# A minibinder at the surface of a bacterial prolyl isomerase

An arginine rising from a β-strand marked the binding site on the target, a bacterial peptidyl-prolyl cis-trans isomerase. It placed a positive charge beside a patch of aromatic and aliphatic side chains, with further arginines around the rim. The binder was a helical protein of 65 residues. All structures and changes in binding described here came from computation, and none was measured.

Target sequence: MTWSFKTHAKDAAAAAKKDLAPVVTIETSLGKIKVKLNSEKAPISTENFLKYVDKKFYDKTIFHRVIKDFMVQGGGHTADMKEKPTLFPPIANEAKNGLSNLRGTVAMARTNDINSATAQFFINVVDNQRLDHKSEDRFGYAVFGEVIEGMDVVDKIRETKTTTKGEFADVPEKVILIKSIRKN

Starting binder: MVTKRDEEYIERKADKLFRKLVSKGEEQLNADYYADQLAKAYRKMAGTVSFDELAREIREFVASA

Predicted starting complex, target first:
């Protein structure tokens, strides 16, 4: 009886404590990348990202934009360079959260509208503090996670040969597939 | 050796390049990348030339962008 009470209290505490650092595995054609998300400092971005993960939205998307000394971007296009229709409205930009765009961090891609992020994300391959929030007209990009395993896979992605495909610059010559993104 | 004056001037001009590119319709992420590339290149130059020469070179580049 006492072990049952301790087990129940432990399960209730785990359920009540929202996972503040969910981990996802990005399975790519070049290997696996594990990302620890920051629900505490980036709750809006993390919740949104996990909603796309839960819908399997990222399955068969690509890293469509690779700039070797900057970042690798994906999660919005299929191998034919068509943009997948988004599933959820744009989110508020959490770039004021104090997380810096350092190497290995994951941030929300967006248009020039600071509150336009939906599904696409990028991984910083160098320290990019210029992308951090400075002011209302240099609002920056919201970091919401960091790579905890597979930075060597990210480095393989950044080294890929790129070309122009139609109107898109910096496109990998060989498709770099995001097979899936799954919550651990 | 990069001075504080060099750093401040370079950063002001990197920000000017960013705003100029965005005003011409460039995506902000690209404009941030180009601003960073400008800052890196001229920090290297700052170690090898006078401030006046550095400032002249940056002004000419930003004006032509």
């Amino acid at each position: 009886m006492t072990w049952s009470f301790k087990t129940h209290a432990k399960d209730a505490a785990a359920a009540a404590k929202k996972d503040l650092a969910p981990v996802v595995t990005i399975e790519t054609s070049l290997g696996k990348i594990k990302v620890k998300l920051n629900s505490e400092k980036a709750p809006i971005s993390t919740e949104n990202f996990l909603k796309y993960v839960d819908k399997k939205f990222y399955d068969k998307t690509i890293f469509h934009r690779v700039i070797k000394d900057f970042m690798v971007q994906g999660g919005g296009h299929t191998a034919d360079m068509k943009e997948k229709p988004t599933l959820f409205p744009p989110i508020a930009n959490e770039a004021k959260n104090g997380l810096s765009n350092l190497r290995g961090t994951v941030a929300m891609a967006r248009t020039n509208d600071i509150n336009s992020a939906t599904a696409q994300f990028f991984i910083n391959v160098v320290d990019n503090q210029r992308l951090d929030h400075k002011s209302e007209d240099r609002f920056g990009y919201a970091v919401f996670g960091e790579v905890i395993e597979g930075m060597d896979v990210v480095d393989k992605i950044r080294e890929t040969k790129t070309t122009t495909k139609g109107e898109f610059a910096d496109v990998p010559e060989k498709v770099i597939l995001i097979k899936s993104i799954r919550k651990n | 050796m990069v001075t504080k004056r060099d750093e401040e001037y370079i950063e002001r001009k990197a920000d000017k390049l960013f705003r100029k590119l965005v005003s011409k319709g460039e995506e902000q992420l690209n404009a941030d990348y180009y601003a960073d590339q400008l800052a890196k290149a001229y920090r290297k130059m700052a170690g090898t030339v006078s401030f006046d020469e550095l400032a002249r070179e940056i002004r000419e580049f930003v004006a032509s962008a």

In the starting model, the binder's helix 2 laid Leu29 and Tyr33 on the nonpolar patch, formed by the target's Ile67, Phe70, Leu131 and Tyr141. The strand arginine, the target's Arg65, paired with Glu27 in the binder's loop and hydrogen-bonded to the binder's Asn30. Helix 1 faced the target's Arg130 and Arg138. In each round, a script applied one or more edits to the best design so far.

## Helix 2 and the nonpolar patch

In round 1, Met45→Leu was modeled in helix 2, and the predicted stability of the complex was essentially unaffected. Neither side chain kept any lasting contact with the target, so the exchange probably had little to act on. The edit was not kept.

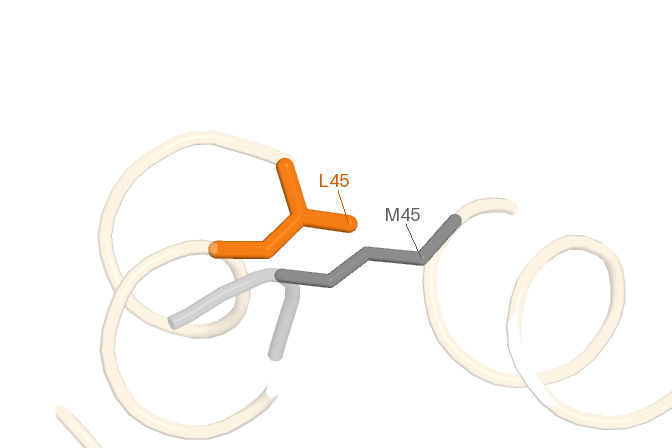
Met45→Leu, with no target residue near enough to draw; close-ups show the old side chain in gray, the new one in orange and target residues in blue. Dashes in these pictures mark polar contacts in a single prediction; the description keeps to bonds found in a majority of the models.

With Glu11→Val, Glu27→Ile, Leu29→Val and Asp36→Val in round 2, the binder was predicted to fall far below the starting design. It could no longer be placed reliably on the target. The binder's Glu11 and Asp36 had formed salt bridges with the target's Arg130, and its Glu27 with Arg65, while its Leu29 had rested on the target's Phe70, Leu131 and Tyr141. Removing those charges while shortening a central side chain plausibly cost too much, though no single edit could be blamed. All were discarded.

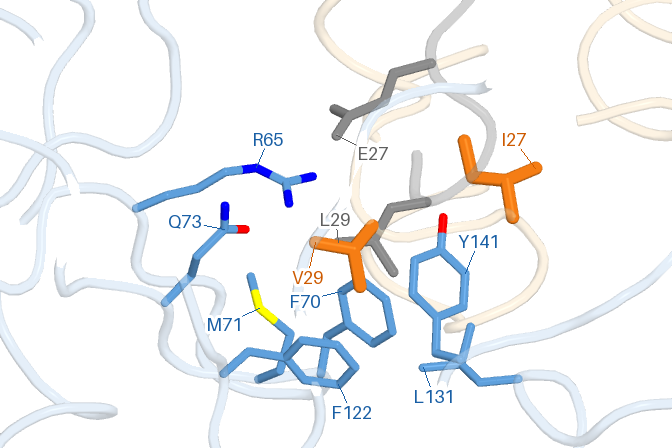
Leu29→Val and Glu27→Ile, with the target's Arg65, Phe70, Leu131 and Tyr141.

With Asp32→Leu in place in round 3, the modeled binder engaged the target better than the starting design had. The aspartate, in helix 2, had formed a salt bridge with the target's Arg138 but also lay against its nonpolar Leu131. Leucine gave up the salt bridge and nestled against the target's Arg130, Leu131 and Tyr141. Burying a carboxylate is costly, whereas leucine suits both aromatic rings and the hydrocarbon stem of arginine, which probably explained the gain. The binder's Arg19 also came near the like-charged Arg138 of the target. This became the best design so far.

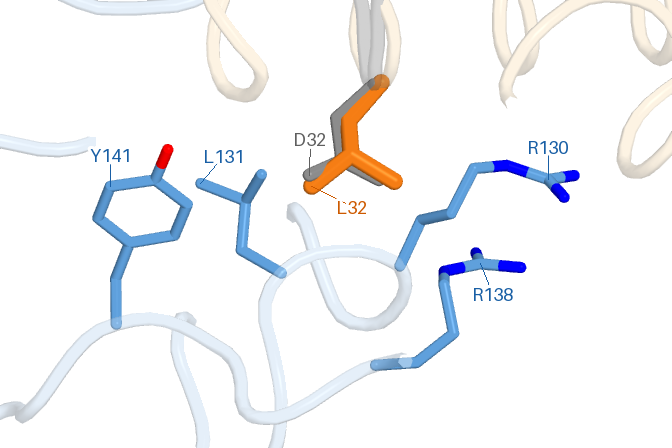
Asp32→Leu, with the target's Arg130, Leu131, Arg138 and Tyr141.

When round 4 introduced Arg19→Lys, Gln28→Arg, Leu29→Phe and Leu32→Phe, predicted affinity fell. The new rings touched more of the target, reaching its Met71 and Phe122 from position 29 and its Arg138 from position 32, but the backbone hydrogen bond from position 29 to the target's Tyr141 disappeared. The binder's Arg28 lost the glutamine's bonds to the target's Arg110 and Asn112 and gained one to the Asp137 backbone. Like the binder's Lys19, it sat near the target's positive Arg138. Crowding or repulsion may have outweighed the added contact, and the edits were dropped.

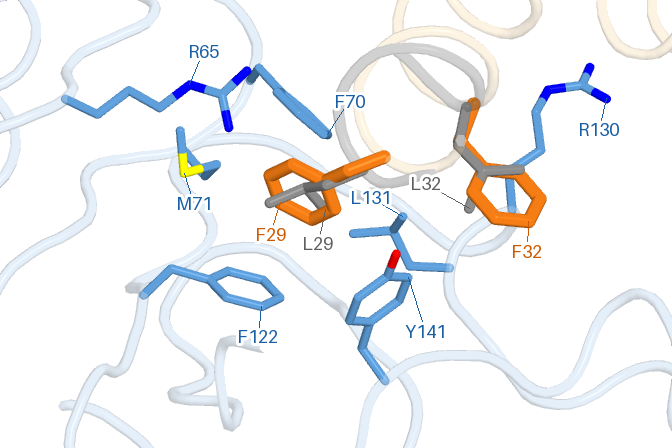
Leu29→Phe and Leu32→Phe, with the target's Phe70, Met71, Phe122, Arg130, Leu131 and Tyr141.

## The charged rim and the edge of the patch

In round 5, the computed effect of Phe18→Arg on binding was negligible. The phenylalanine, in helix 1, had leaned on the target's Arg138. Arginine kept that contact and added a salt bridge to the target's Asp137, but brought its own charge close to Arg138. Attraction and repulsion may have roughly canceled, and the edit was set aside.

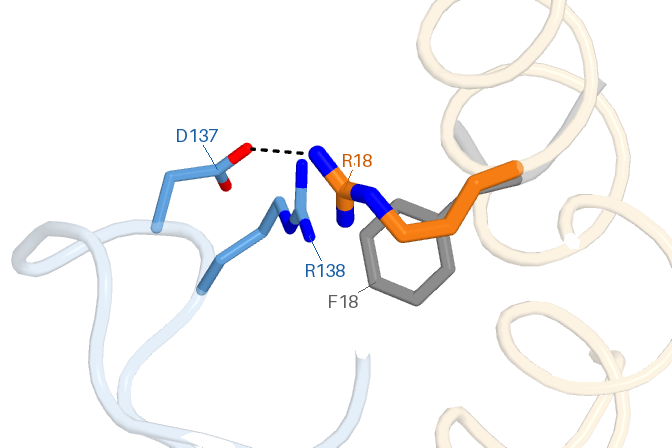
Phe18→Arg, with the target's Asp137 and Arg138.

When Phe18→Tyr, Tyr33→Thr, Glu60→Arg and Phe61→Lys were modeled in round 6, the complex was greatly destabilized. The binder's Tyr18 still lay on the target's Arg138, but its short Thr33 touched only Phe70 of the target, where tyrosine had also covered Ile67. Positions 60 and 61, in helix 3, had no persistent contact with the target, although replacing a phenylalanine with lysine could have disturbed the binder's own fold. The causes could not be separated, and nothing was retained.

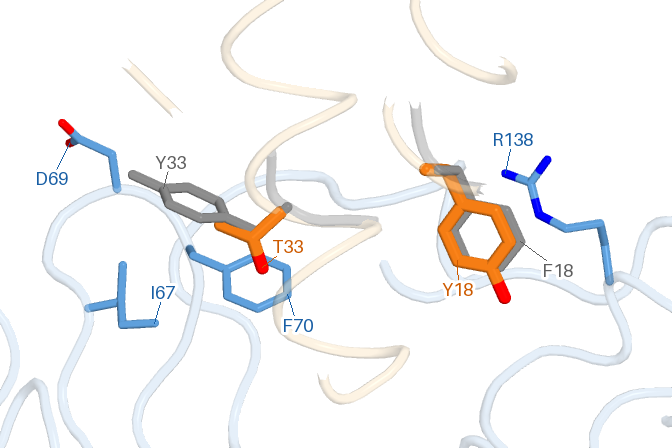
Tyr33→Thr and Phe18→Tyr, with the target's Ile67, Asp69, Phe70 and Arg138.

With Gln28→Glu in round 7, the binder was expected to stand level with the best design so far. At the start of helix 2, a hydrogen bond to the target's Arg110 became a salt bridge. The backbone bond to the target's Asn112 survived, though the packing against it did not. An exposed ion pair often gains little over a neutral hydrogen bond, because both charges must shed water. Glutamine stayed.

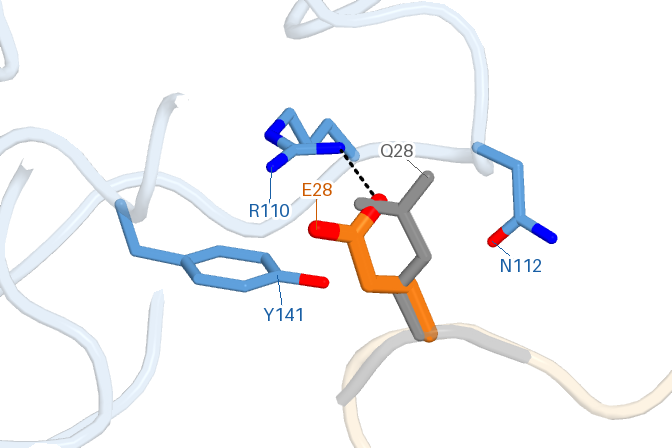
Gln28→Glu, with the target's Arg110, Asn112 and Tyr141.

With Glu11→Ile, Arg19→Thr, Gln28→Met and Tyr33→Glu in place in round 8, predicted engagement of the target was far worse. No dependable binding position emerged. The edits removed side chains that had paired with the target's Arg130 and Arg110, and put a charge where a ring had covered its Ile67 and Phe70. These losses probably overwhelmed any relief from removing the binder's Arg19 near the target's Arg138. The set was rejected.

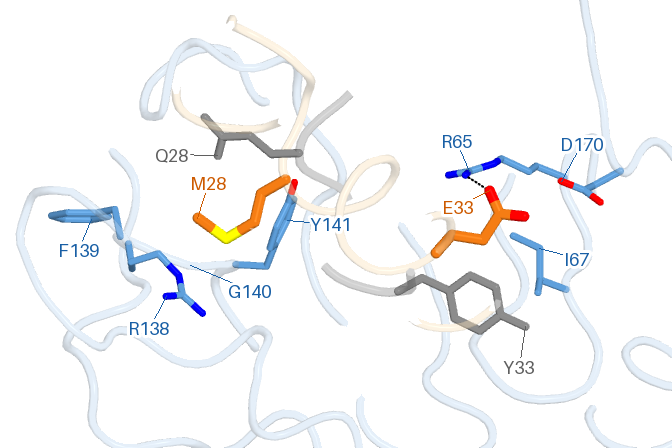
Gln28→Met and Tyr33→Glu, with target residues including Arg65, Ile67, Arg138 and Tyr141.

When Phe18→Tyr was put into the binder alone in round 9, predicted affinity held. Either ring rested on the target's Arg138, and the hydroxyl found no partner on the target. This suggested that the loss in round 6 had come from the other edits. Phenylalanine remained.

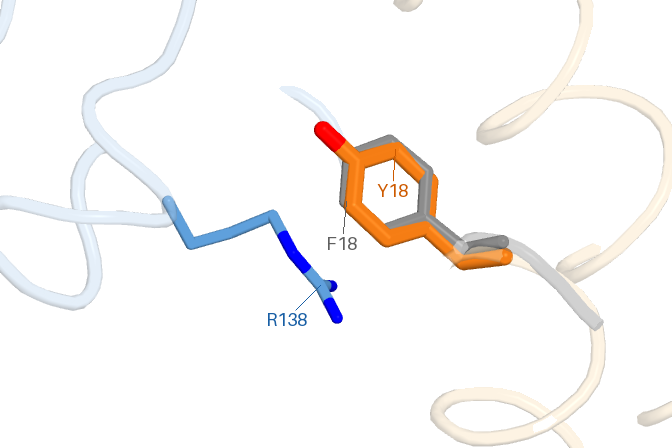
Phe18→Tyr, with the target's Arg138.

## The binder's loop and its flanking helices

In round 10, the computed effect of Glu27→Trp was unfavorable. This loop position gave up its salt bridge with the target's Arg65, and the indole settled against the target's Thr111. The bulky ring apparently did not repay the lost ion pair, and the edit was not adopted.

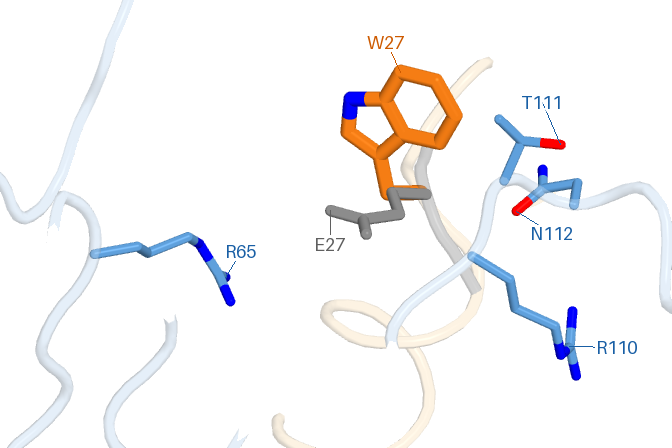
Glu27→Trp, with the target's Arg65, Arg110, Thr111 and Asn112.

When Tyr33→Asp was modeled in round 11, the complex was severely destabilized. This edit alone left the binder without a credible placement. Tyrosine had shielded the target's Ile67 and Phe70, whereas aspartate offered a short, charged side chain to that nonpolar surface, near the target's acidic Asp69. The result implied that changes at position 33 could have accounted for much of the damage in rounds 6 and 8. Tyrosine was kept.

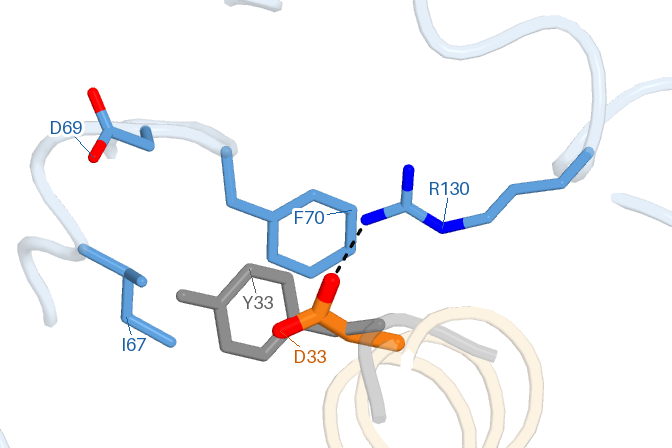
Tyr33→Asp, with the target's Ile67, Asp69, Phe70 and Arg130.

With Phe18→Arg, Glu27→Leu, Gln28→Glu and Ile58→Val in round 12, the binder was predicted to surpass the best design so far. The binder's Arg18 formed a salt bridge with the target's Asp137 and also hydrogen-bonded to its backbone. The binder's Glu28 paired with the target's Arg110, and its Leu27 traded the Arg65 salt bridge for contact with the target's Thr111. Val58, in the binder's helix 3, made no sustained contact. Elsewhere, the binder's Arg19 no longer sat close to the target's Arg138, while its Asp15 approached the like-charged Asp137.

The edits at positions 18 and 28 had each been neutral alone, so the gain may have come from the other edits or from the combination. The Arg65 salt bridge was evidently dispensable here, which hinted that tryptophan's bulk had mattered in round 10. All four edits were carried forward.

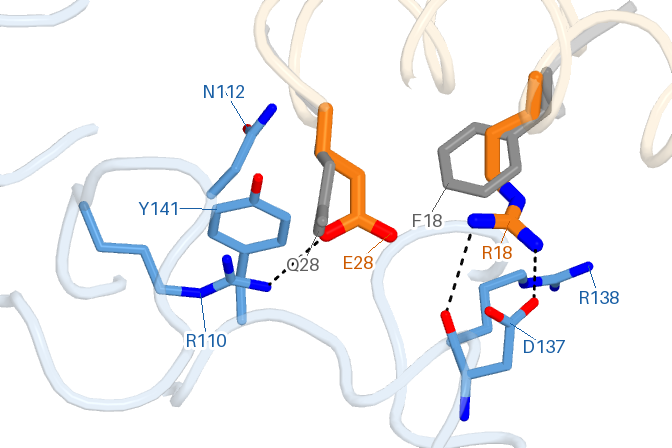
Gln28→Glu and Phe18→Arg, with the target's Arg110, Asn112, Asp137 and Arg138.

With Asp15→Glu, Leu27→Asn, Leu29→Asn and Tyr33→Phe in place in round 13, the modeled binder engaged the target far worse than the best design so far. The binder's Glu15 kept the salt bridge to the target's Arg138, and its Phe33 still covered the target's Ile67 and Phe70. Its Asn27, however, left the target's Thr111 and only grazed Arg110 and Asn112. The binder's Asn29 gained a hydrogen bond to the target's Arg65 but lost Leu131, and the binder's Leu32 slipped off the target's Tyr141. A polar amide in the middle of the patch was a plausible cause, though not an isolated one. The edits were abandoned.

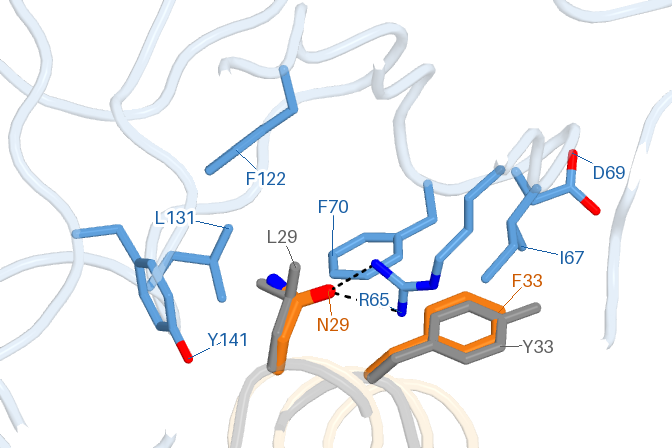
Leu29→Asn and Tyr33→Phe, with the target's Arg65, Ile67, Phe70, Leu131 and Tyr141.

When round 14 put Val22→Ile into helix 1, predicted affinity stayed about the same. Both side chains merely brushed the target's Asn112, so the extra carbon probably buried little. Valine was retained.

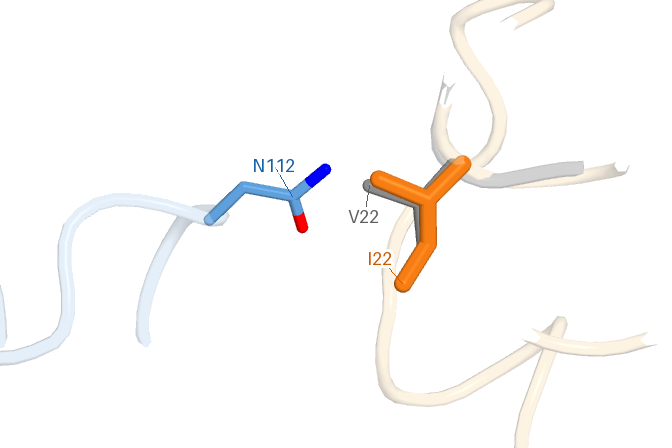
Val22→Ile, with the target's Asn112.

In round 15, the computed effect of Leu27→Phe, Glu28→Gln, Tyr33→Phe and Ala39→Ile was strongly unfavorable. The model gave no trustworthy arrangement of the complex. The edits enlarged side chains beside the target's Thr111 and Arg130, neutralized the partner of its Arg110 and removed the hydroxyl at binder position 33. The earlier contacts did not explain so large a loss, although Tyr33→Phe had also been part of round 13. None was kept.

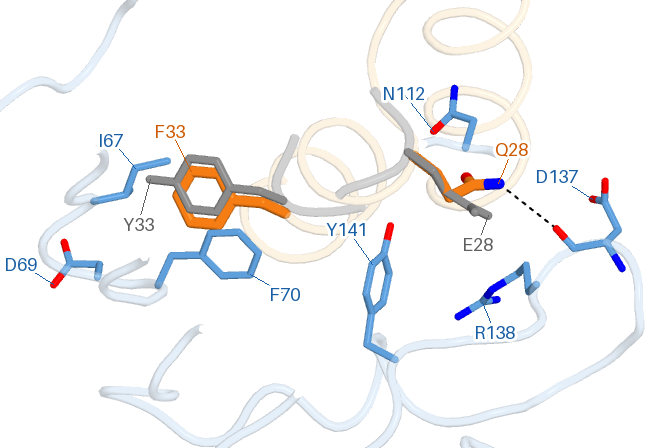
Glu28→Gln and Tyr33→Phe, with target residues including Ile67, Asp69, Phe70 and Asn112.

When Glu26→Tyr, Leu27→Asp, Leu32→Glu and Thr48→Ser were modeled in round 16, the complex was destabilized. The binder's Tyr26 kept the backbone bond to the target's Asn112, and position 48 stayed clear of the interface. The binder's Asp27 and Glu32 restored salt bridges to the target's Arg65 and Arg138, but gave up contact with its Thr111 and Tyr141, respectively. The binder's Arg18 also lost its bond to the backbone of the target's Asp137. As in round 3, nonpolar packing seemed worth more than an ion pair at position 32, though the other edits may have contributed. The set was discarded.

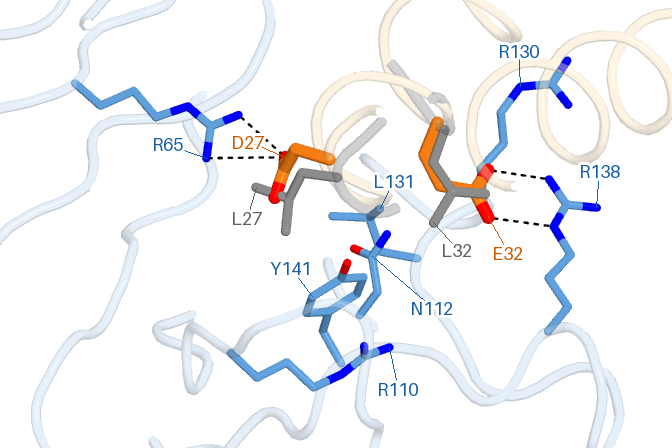
Leu32→Glu and Leu27→Asp, with the target's Arg65, Arg130, Leu131, Arg138 and Tyr141.

## The whole interface

The best design overall came from round 12 and carried Phe18→Arg, Glu27→Leu, Gln28→Glu, Asp32→Leu and Ile58→Val. It was predicted to bind better than the starting design, with a confidently modeled interface.

Final binder: MVTKRDEEYIERKADKLRRKLVSKGELELNALYYADQLAKAYRKMAGTVSFDELAREVREFVASA

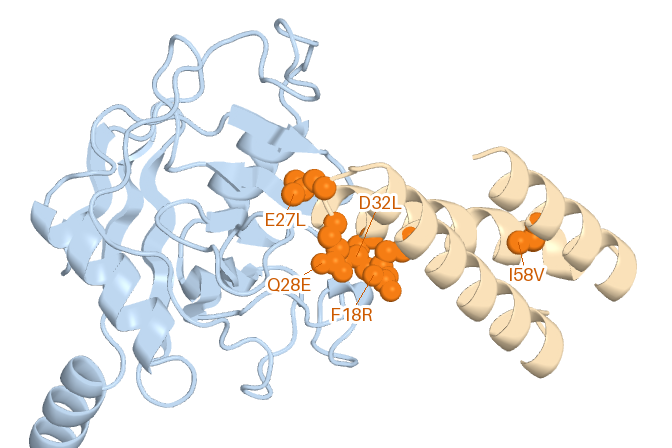
The final complex, with the target in pale blue, the binder in pale orange and side chains that differ from the start as orange spheres.

The predictions favored a nonpolar face on helix 2, with the binder's Leu29, Leu32 and Tyr33 covering the target's Ile67, Phe70, Leu131 and Tyr141. Leucine at position 32 was the only edit to improve predicted binding by itself. Every design that replaced Leu29 or Tyr33 fared worse, although only Tyr33→Asp was tested alone.

Around that face, the favored design met the target's arginines with polar partners: Glu11 and Asp36 for Arg130, Asp15 for Arg138, Glu28 for Arg110 and Asn30 for Arg65. It also set Arg18 against the target's Asp137 and Leu27 against its Thr111, edits that were favorable only as part of a group. The predictions argued against charge on the nonpolar patch and tryptophan at position 27 and, less directly, against enlarging the central leucines or stripping several acidic residues at once. A new salt bridge was not in itself enough to improve predicted binding.